Side-chain choices in a nanobody against SsgA

A surface that mixes exposed hydrophobic side chains, acidic groups and strand backbone poses an awkward problem: a binder has to cover the greasy parts without leaving buried polar groups short of partners. Here that surface belonged to SsgA, a sporulation protein from actinomycetes, and the binder was a nanobody. All structures and outcomes below were computed by structure prediction, and none was measured in an assay.

Target sequence: MESIRTAERELPVRLVLSFAASVSVPMRLHYAAHDPYAVRATFSPLGRQGTVEWVFSREVLAEGMTAHAGHGDIRVWPGVGAARDVLYIALSSPAGSALIEASLQDVRLFLDESQSVVPLGGESRQFDLDTEVAHLLAGG

Starting nanobody: QLQLVESGGGLVQAGGSLRLSCTASGSWLSMGWFRQGPGKEREFVAYIPWFGSITYYADSVKGRFTISRDNAKNTLYLQMNSLKSEDTAVYYCAARAAGNGAWTVWGKGTRVTVSS

Predicted structure:
């Protein structure tokens, strides 16, 4: 069933396993107008593991296109030199950490599509305070 | 994993001021302040998204309270001015965590007592 307004893009990424080994896995990026500050990244199974989903700020992803962005467990930054077409995404959790290499152009296309849904800087027009307060109160 | 620690609560006379802090140990999508007065349900006070200059307040605190953040310190503030006895409550910081899944995280709370 189609949600209100969304943008979605699947792209191959490299999951770095060690300084000498990596594997290519599909990553799906999803953006929805009803949750205008968030991006969802879903990874296909890694071996026998199930689907993994990460939620983070669209602004962090956008800032990471040109500079180091993020805090603690999510960091995003662009490659330089020979890696100038690469976007790095570092994820960490108590279960472990991962370094992901994605096409900078593919992520840019996703961000452009997401801006057709809700422009960066225009998120407040989609924001429903009562809904966000309910999300915070229902959790935890 | 995201953890939130509030500080800055205490005893203050009516008309006074107090500043609360909430330090986060990880990534978050949005944060806000809530409070629970004696014998009452937890209620919304103020909210700020990760990026952006727009802030939101409950009607009962508009003009008296100011929410702000220091991203370098990963810290949220609530400046409370012109305090009234009805502001007496345990104040909680809450956040939508960024990361593996999307969960609400609550701090343990900091008590504010406004004496008349």
């Amino acid at each position: 069933m189609e949600s209100i307004r969304t943008a979605e893009r699947e792209l191959p990424v490299r999951l770095v396993l060690s300084f000498a080994a990596s594997v290519s896995v599909p990553m799906r990026l999803h953006y929805a107008a009803h949750d205008p500050y968030a991006v969802r990244a879903t990874f296909s199974p890694l071996g026998r593991q199930g689907t993994v989903e990460w939620v983070f700020s669209r602004e962090v992803l956008a800032e990471g296109m040109t500079a180091h962005a993020g805090h603690g467990d999510i960091r995003v930054w662009p490659g330089v030199g020979a890696a100038r077409d690469v976007l790095y995404i570092a994820l960490s959790s108590p279960a472990g950490s991962a370094l992901i290499e994605a096409s900078l152009q593919d992520v840019r296309l996703f961000l452009d599509e997401s801006q057709s849904v809700v422009p960066l800087g225009g998120e407040s027009r989609q924001f429903d305070l009562d809904t966000e307060v309910a999300h915070l109160l229902a959790g935890g | 994993q995201l953890q939130l620690v509030e500080s800055g609560g205490g005893l203050v006379q009516a008309g006074g001021s107090l500043r609360l802090s909430c330090t986060a140990s990880g990534s978050w999508l949005s944060m806000g302040w809530f409070r629970q007065g004696p014998g009452k349900e937890r209620e919304f006070v103020a909210y700020i998204p990760w990026f952006g200059s727009i802030t939101y307040y409950a009607d009962s605190v508009k003009g008296r309270f100011t929410i702000s953040r220091d991203n370098a310190k990963n810290t949220l503030y609530l400046q409370m001015n012109s305090l009234k006895s009805e502001d007496t409550a345990v104040y909680y910081c809450a956040a939508r965590a960024a990361g593996n899944g999307a969960w609400t995280v609550w701090g343990k709370g900091t008590r504010v007592t406004v004496s008349s």

Numbering is sequential along each chain and follows no antibody scheme. Residues belong to the binder unless marked as the target's. Each variant was made from the running best, initially the starting nanobody.

1. With A98F and G101R, the nanobody ended up binding worse in the prediction. Two small residues gave way to an aromatic ring and a long cation. Neither the start nor this variant could be placed reliably on the target, so no contact explained the drop. The start remained the running best.

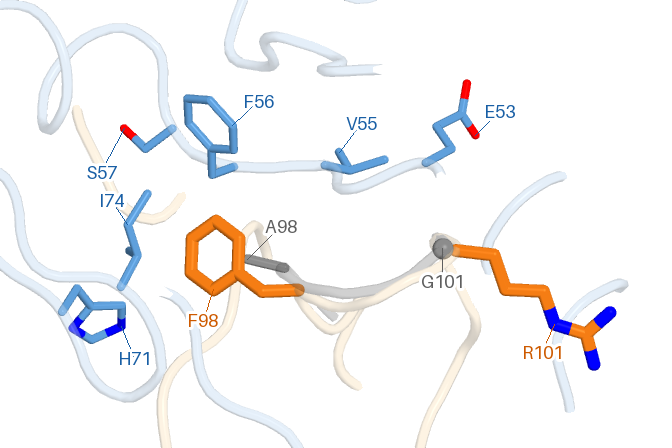
A98F and G101R beside target E53, V55, F56 and H71, with old side chains in gray, new ones in orange and target residues in blue. Only one of the repeated predictions is pictured each time, with dashes for its possible hydrogen bonds; only those that persist from model to model count as bonds in the text.

2. For the G26A and R96S variant, the predicted strength of binding shrank. The pair removed a flexible glycine and a positive charge, but the docking stayed too uncertain to show whether either mattered. Both mutations were dropped.

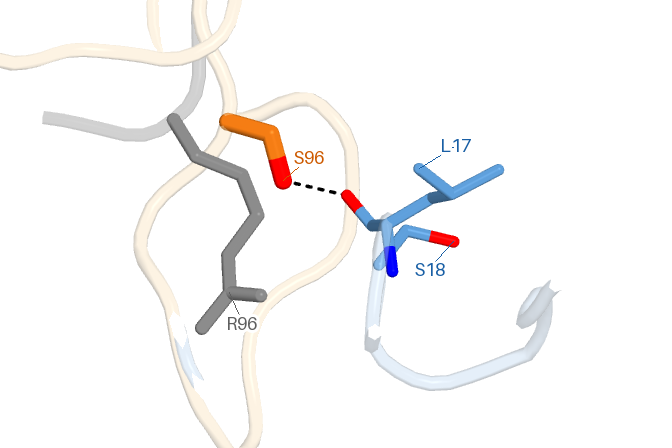
R96S near target L17 and S18, with the old binder overlaid on the new pose.

3. R96K with G99F underperformed the running best in computed binding. Lysine preserved the charge, while phenylalanine added bulk where there had been no side chain. Again there was no dependable interface to interpret, and the start was retained.

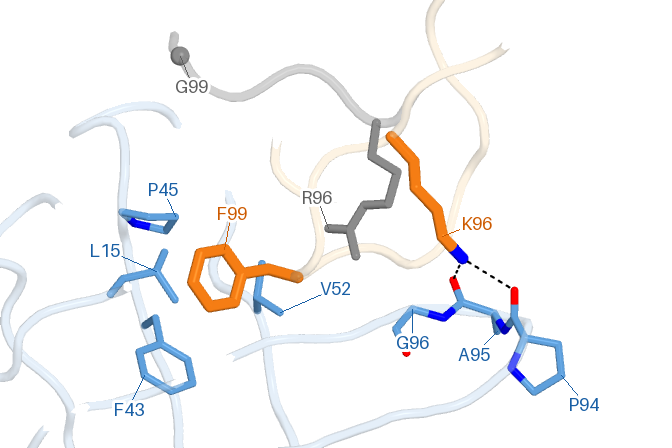
R96K and G99F near target F43, V52 and P94, with the old binder overlaid on the new pose.

4. Swapped into the running best, S27Y and Y47F impaired predicted binding. One mutation enlarged a small polar residue and the other removed a hydroxyl from an aromatic ring. With the binding mode still unresolved, the cause was unclear, and neither was kept.

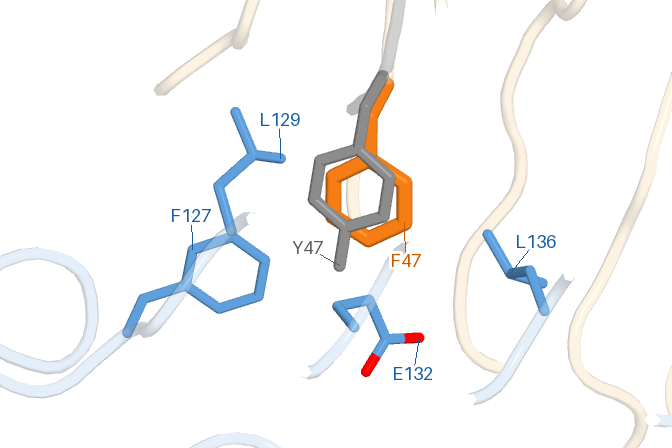
Y47F with target F127, L129, E132 and L136.

5. In the Y47L and F51V variant, the modelled hold on the target was far stronger. The nanobody now took up a well-defined position, with L47 against target F127 and V51 against target Y37 and E59. Valine may have fitted where phenylalanine was too bulky, although the mutations came together and neither could be credited alone. This became the running best.

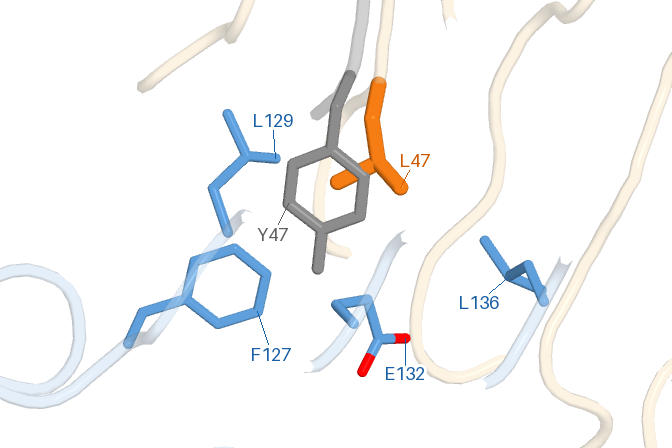
Y47L with target F127, L129, E132 and L136.

6. As for G99M, the nanobody ended up with far worse predicted binding. G99 had made a backbone-to-backbone hydrogen bond with V55 in a target strand, and with methionine the complex lost its defined arrangement. That pairing probably needed either the close approach or the backbone angles that glycine allows. G99 stayed.

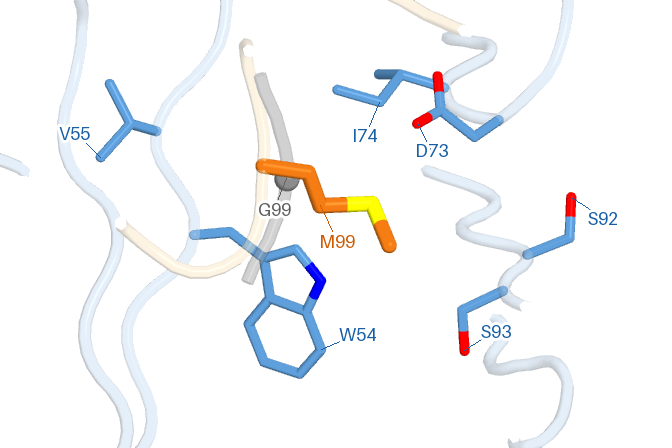
G99M with target W54, V55, D73 and I74.

7. For the Y56L and A95L variant, computed binding strength fell sharply. Y56 had rested on target F127 and L129, while A95 had only grazed target L136. Afterward, no reliable placement remained. Losing the aromatic surface, crowding at position 95, or both could have been responsible. The pair was discarded.

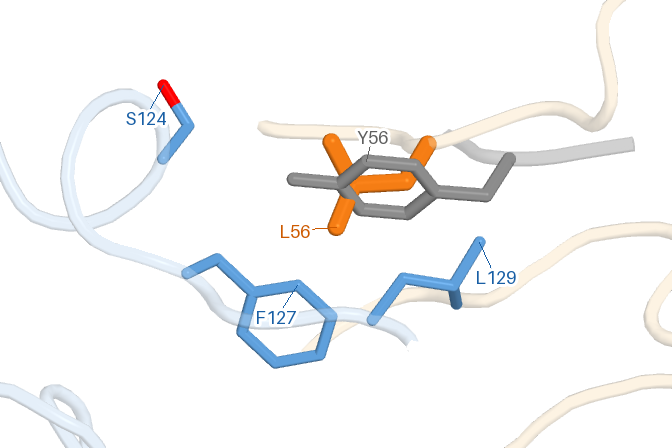
Y56L with target S124, F127 and L129.

8. G101H roughly matched the running best in predicted binding. The glycine's hydrogen bond to the backbone of target E53 gave way to a glancing contact with that residue. Elsewhere, N74 gained packing and a hydrogen bond with target H71, while R96 lost contact with target L136. These shifts may have cancelled out, and the running best kept G101.

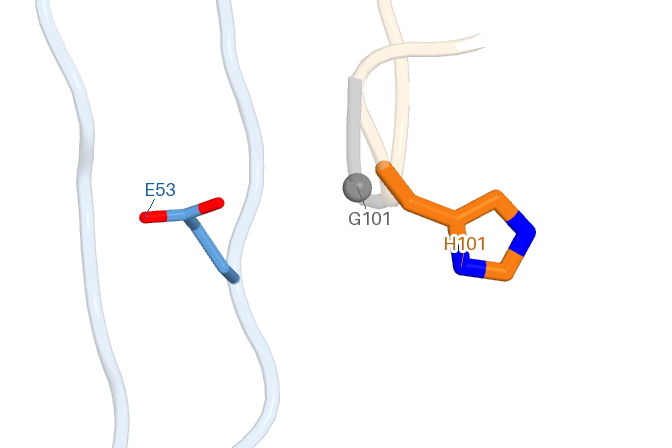
G101H with target E53.

9. Introduced into the running best, W28L and L29F severely impaired modelled binding. W28 had made no consistent target contact, whereas L29 had nestled against target A38, F56 and S57. The variant could not be docked with confidence. Phenylalanine may have overfilled the leucine's space, though losing W28 could also have altered the loop's shape. Neither mutation went forward.

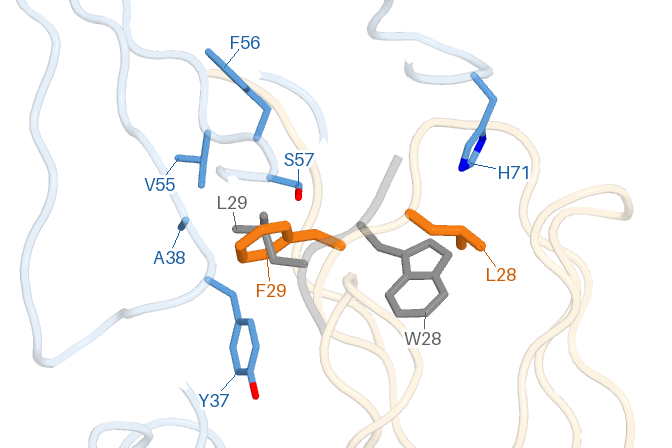
W28L and L29F with target Y37, A38, F56 and S57.

10. In the Y56M and G99W variant, the predicted hold was far weaker. The mutations replaced both the ring lying on target F127 and L129 and the glycine paired with target V55, and the docking became uncertain. Given variant 6, tryptophan at 99 could plausibly have done this alone, so the cost of Y56M remained unknown. Both were dropped.

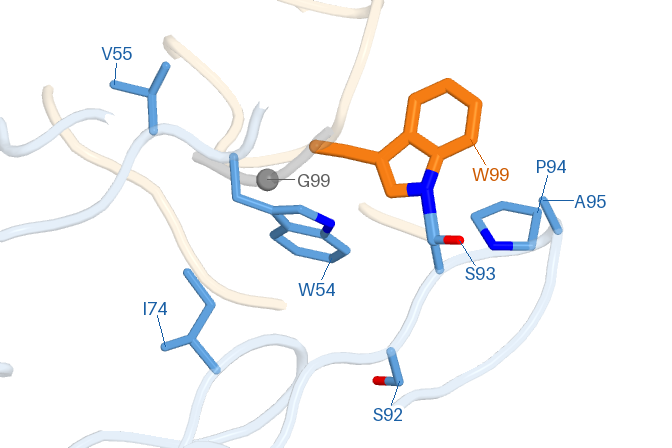
G99W with target W54, V55, I74 and P94.

11. With P49T, the nanobody ended up binding better in the model. Threonine retained proline's contact with target Y37 and also reached target F127. N100 gained a hydrogen bond to the backbone of target E53, and W103 settled against target R40 and E53. Meanwhile, the backbones of S27 and G101 lost their hydrogen bonds to target D73 and E53, respectively. The benefit may have come from the added packing or from releasing proline's backbone constraint. This became the running best.

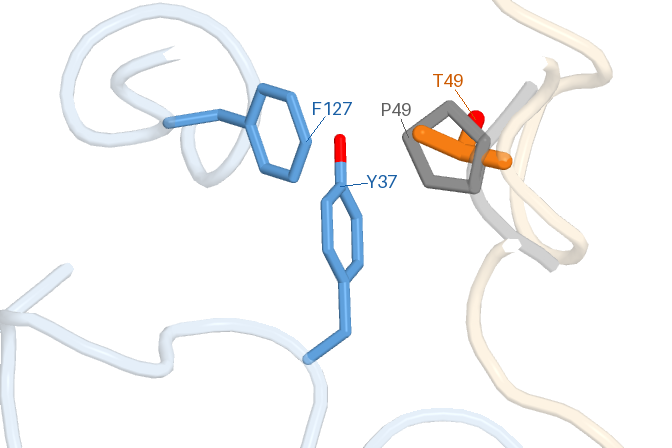
P49T with target Y37 and F127.

12. For the S27K and W50V variant, expected binding strength dropped steeply. S27 had hydrogen-bonded to the target backbone at H71 and D73, and W50 had leaned on target H71. No clear binding mode survived. Lysine was probably too long to reproduce serine's bonds, or valine too small to replace the indole. The running best stood.

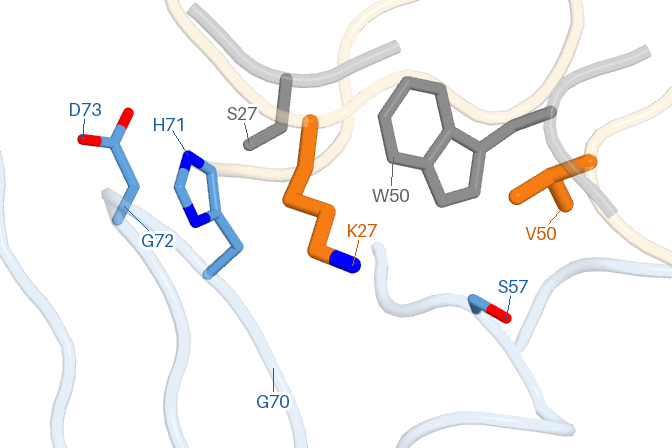
S27K and W50V with target S57, H71 and D73.

13. L47Y with T104A outperformed the running best in predicted binding. L47 had contacted only target F127, whereas tyrosine spread across target F127, L129, E132 and L136 and hydrogen-bonded to that glutamate. A104 kept threonine's contact with target L136 but gave up target H135 and G139. W103 gained packing on target E132 and H135, and the S27 backbone regained its bond to target D73. R96 lost its contacts with target E132 and L136, including a salt bridge to the former. Tyrosine seemed well suited to this hydrophobic patch with an acidic neighbor, though its effect was not isolated. Its return also hinted that F51V had mattered more than Y47L in variant 5. Both L47Y and T104A were carried forward.

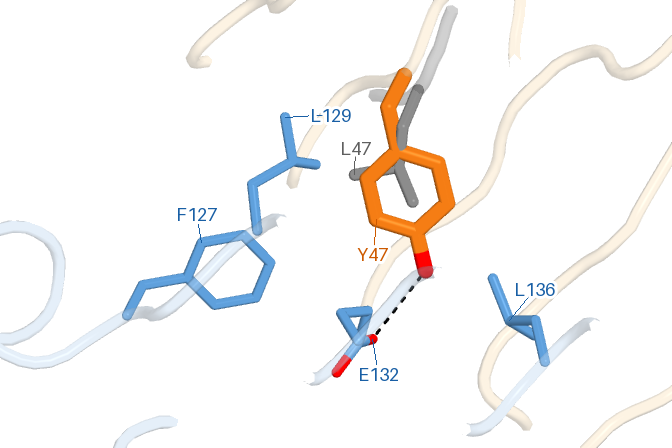
L47Y with target F127, L129, E132 and L136.

14. Swapped into the running best, T49L and W103Y impaired computed binding. L49 still touched target Y37 and F127. Y103 kept tryptophan's packing on target E132 and H135 and added a hydrogen bond to the glutamate, but no longer reached target L136. That lost hydrophobic contact may have outweighed the new bond, although a penalty from leucine could not be excluded. Neither was kept.

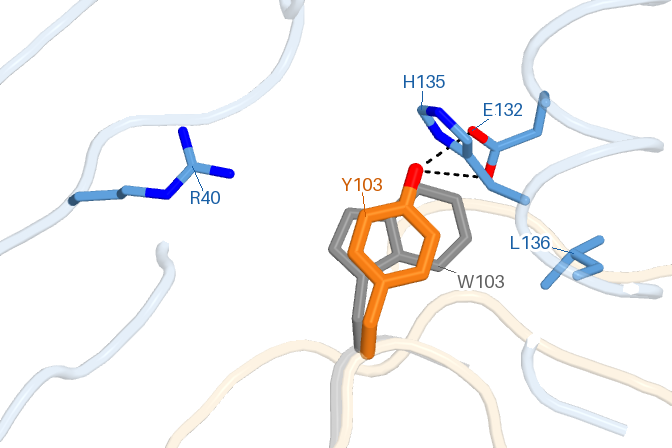
W103Y with target R40, E132, H135 and L136.

15. In the V51R and G99H variant, the modelled hold was far weaker. V51 had sat against target Y37 and E59, and G99 had paired with target V55, but the variant had no trustworthy placement. Arginine might in principle complement the glutamate, yet any benefit could have been masked by the loss of G99. The running best was unchanged.

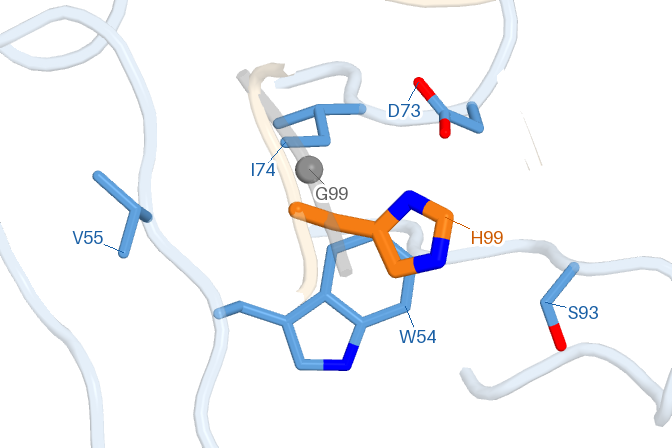
G99H with target W54, V55, D73 and I74.

The best design overall was variant 13, which differed from the start by P49T, F51V and T104A. It had a confidently modelled interface and far better predicted binding than the start.

Final nanobody: QLQLVESGGGLVQAGGSLRLSCTASGSWLSMGWFRQGPGKEREFVAYITWVGSITYYADSVKGRFTISRDNAKNTLYLQMNSLKSEDTAVYYCAARAAGNGAWAVWGKGTRVTVSS

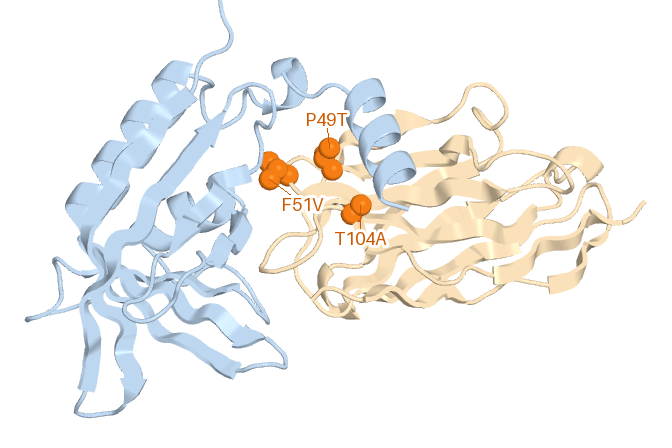
The whole final complex, with the target in pale blue, the binder in pale orange and side chains that differ from the start as orange spheres.

Against this target, the predictions favor broad aromatic coverage of the mostly helical stretch from target F127 to L137. Y47, Y56 and W103 supplied it, along with F34, F44 and W106, which were never varied. Hydroxyls on Y47 and S30 partnered target E132 within that patch, and alanine sufficed at 104. Around target Y37, the favored side chains were compact and branched: threonine at 49 and valine at 51.

The clearest single preference was for glycine at 99, paired with the backbone of target V55, so bulk there is best avoided. On the weaker evidence of paired mutations, the predictions also favor keeping a small hydrogen-bonding residue at 27, leucine at 29, tyrosine at 56 and tryptophan at 50 and 103, and they disfavor enlarging the first two or trimming those rings.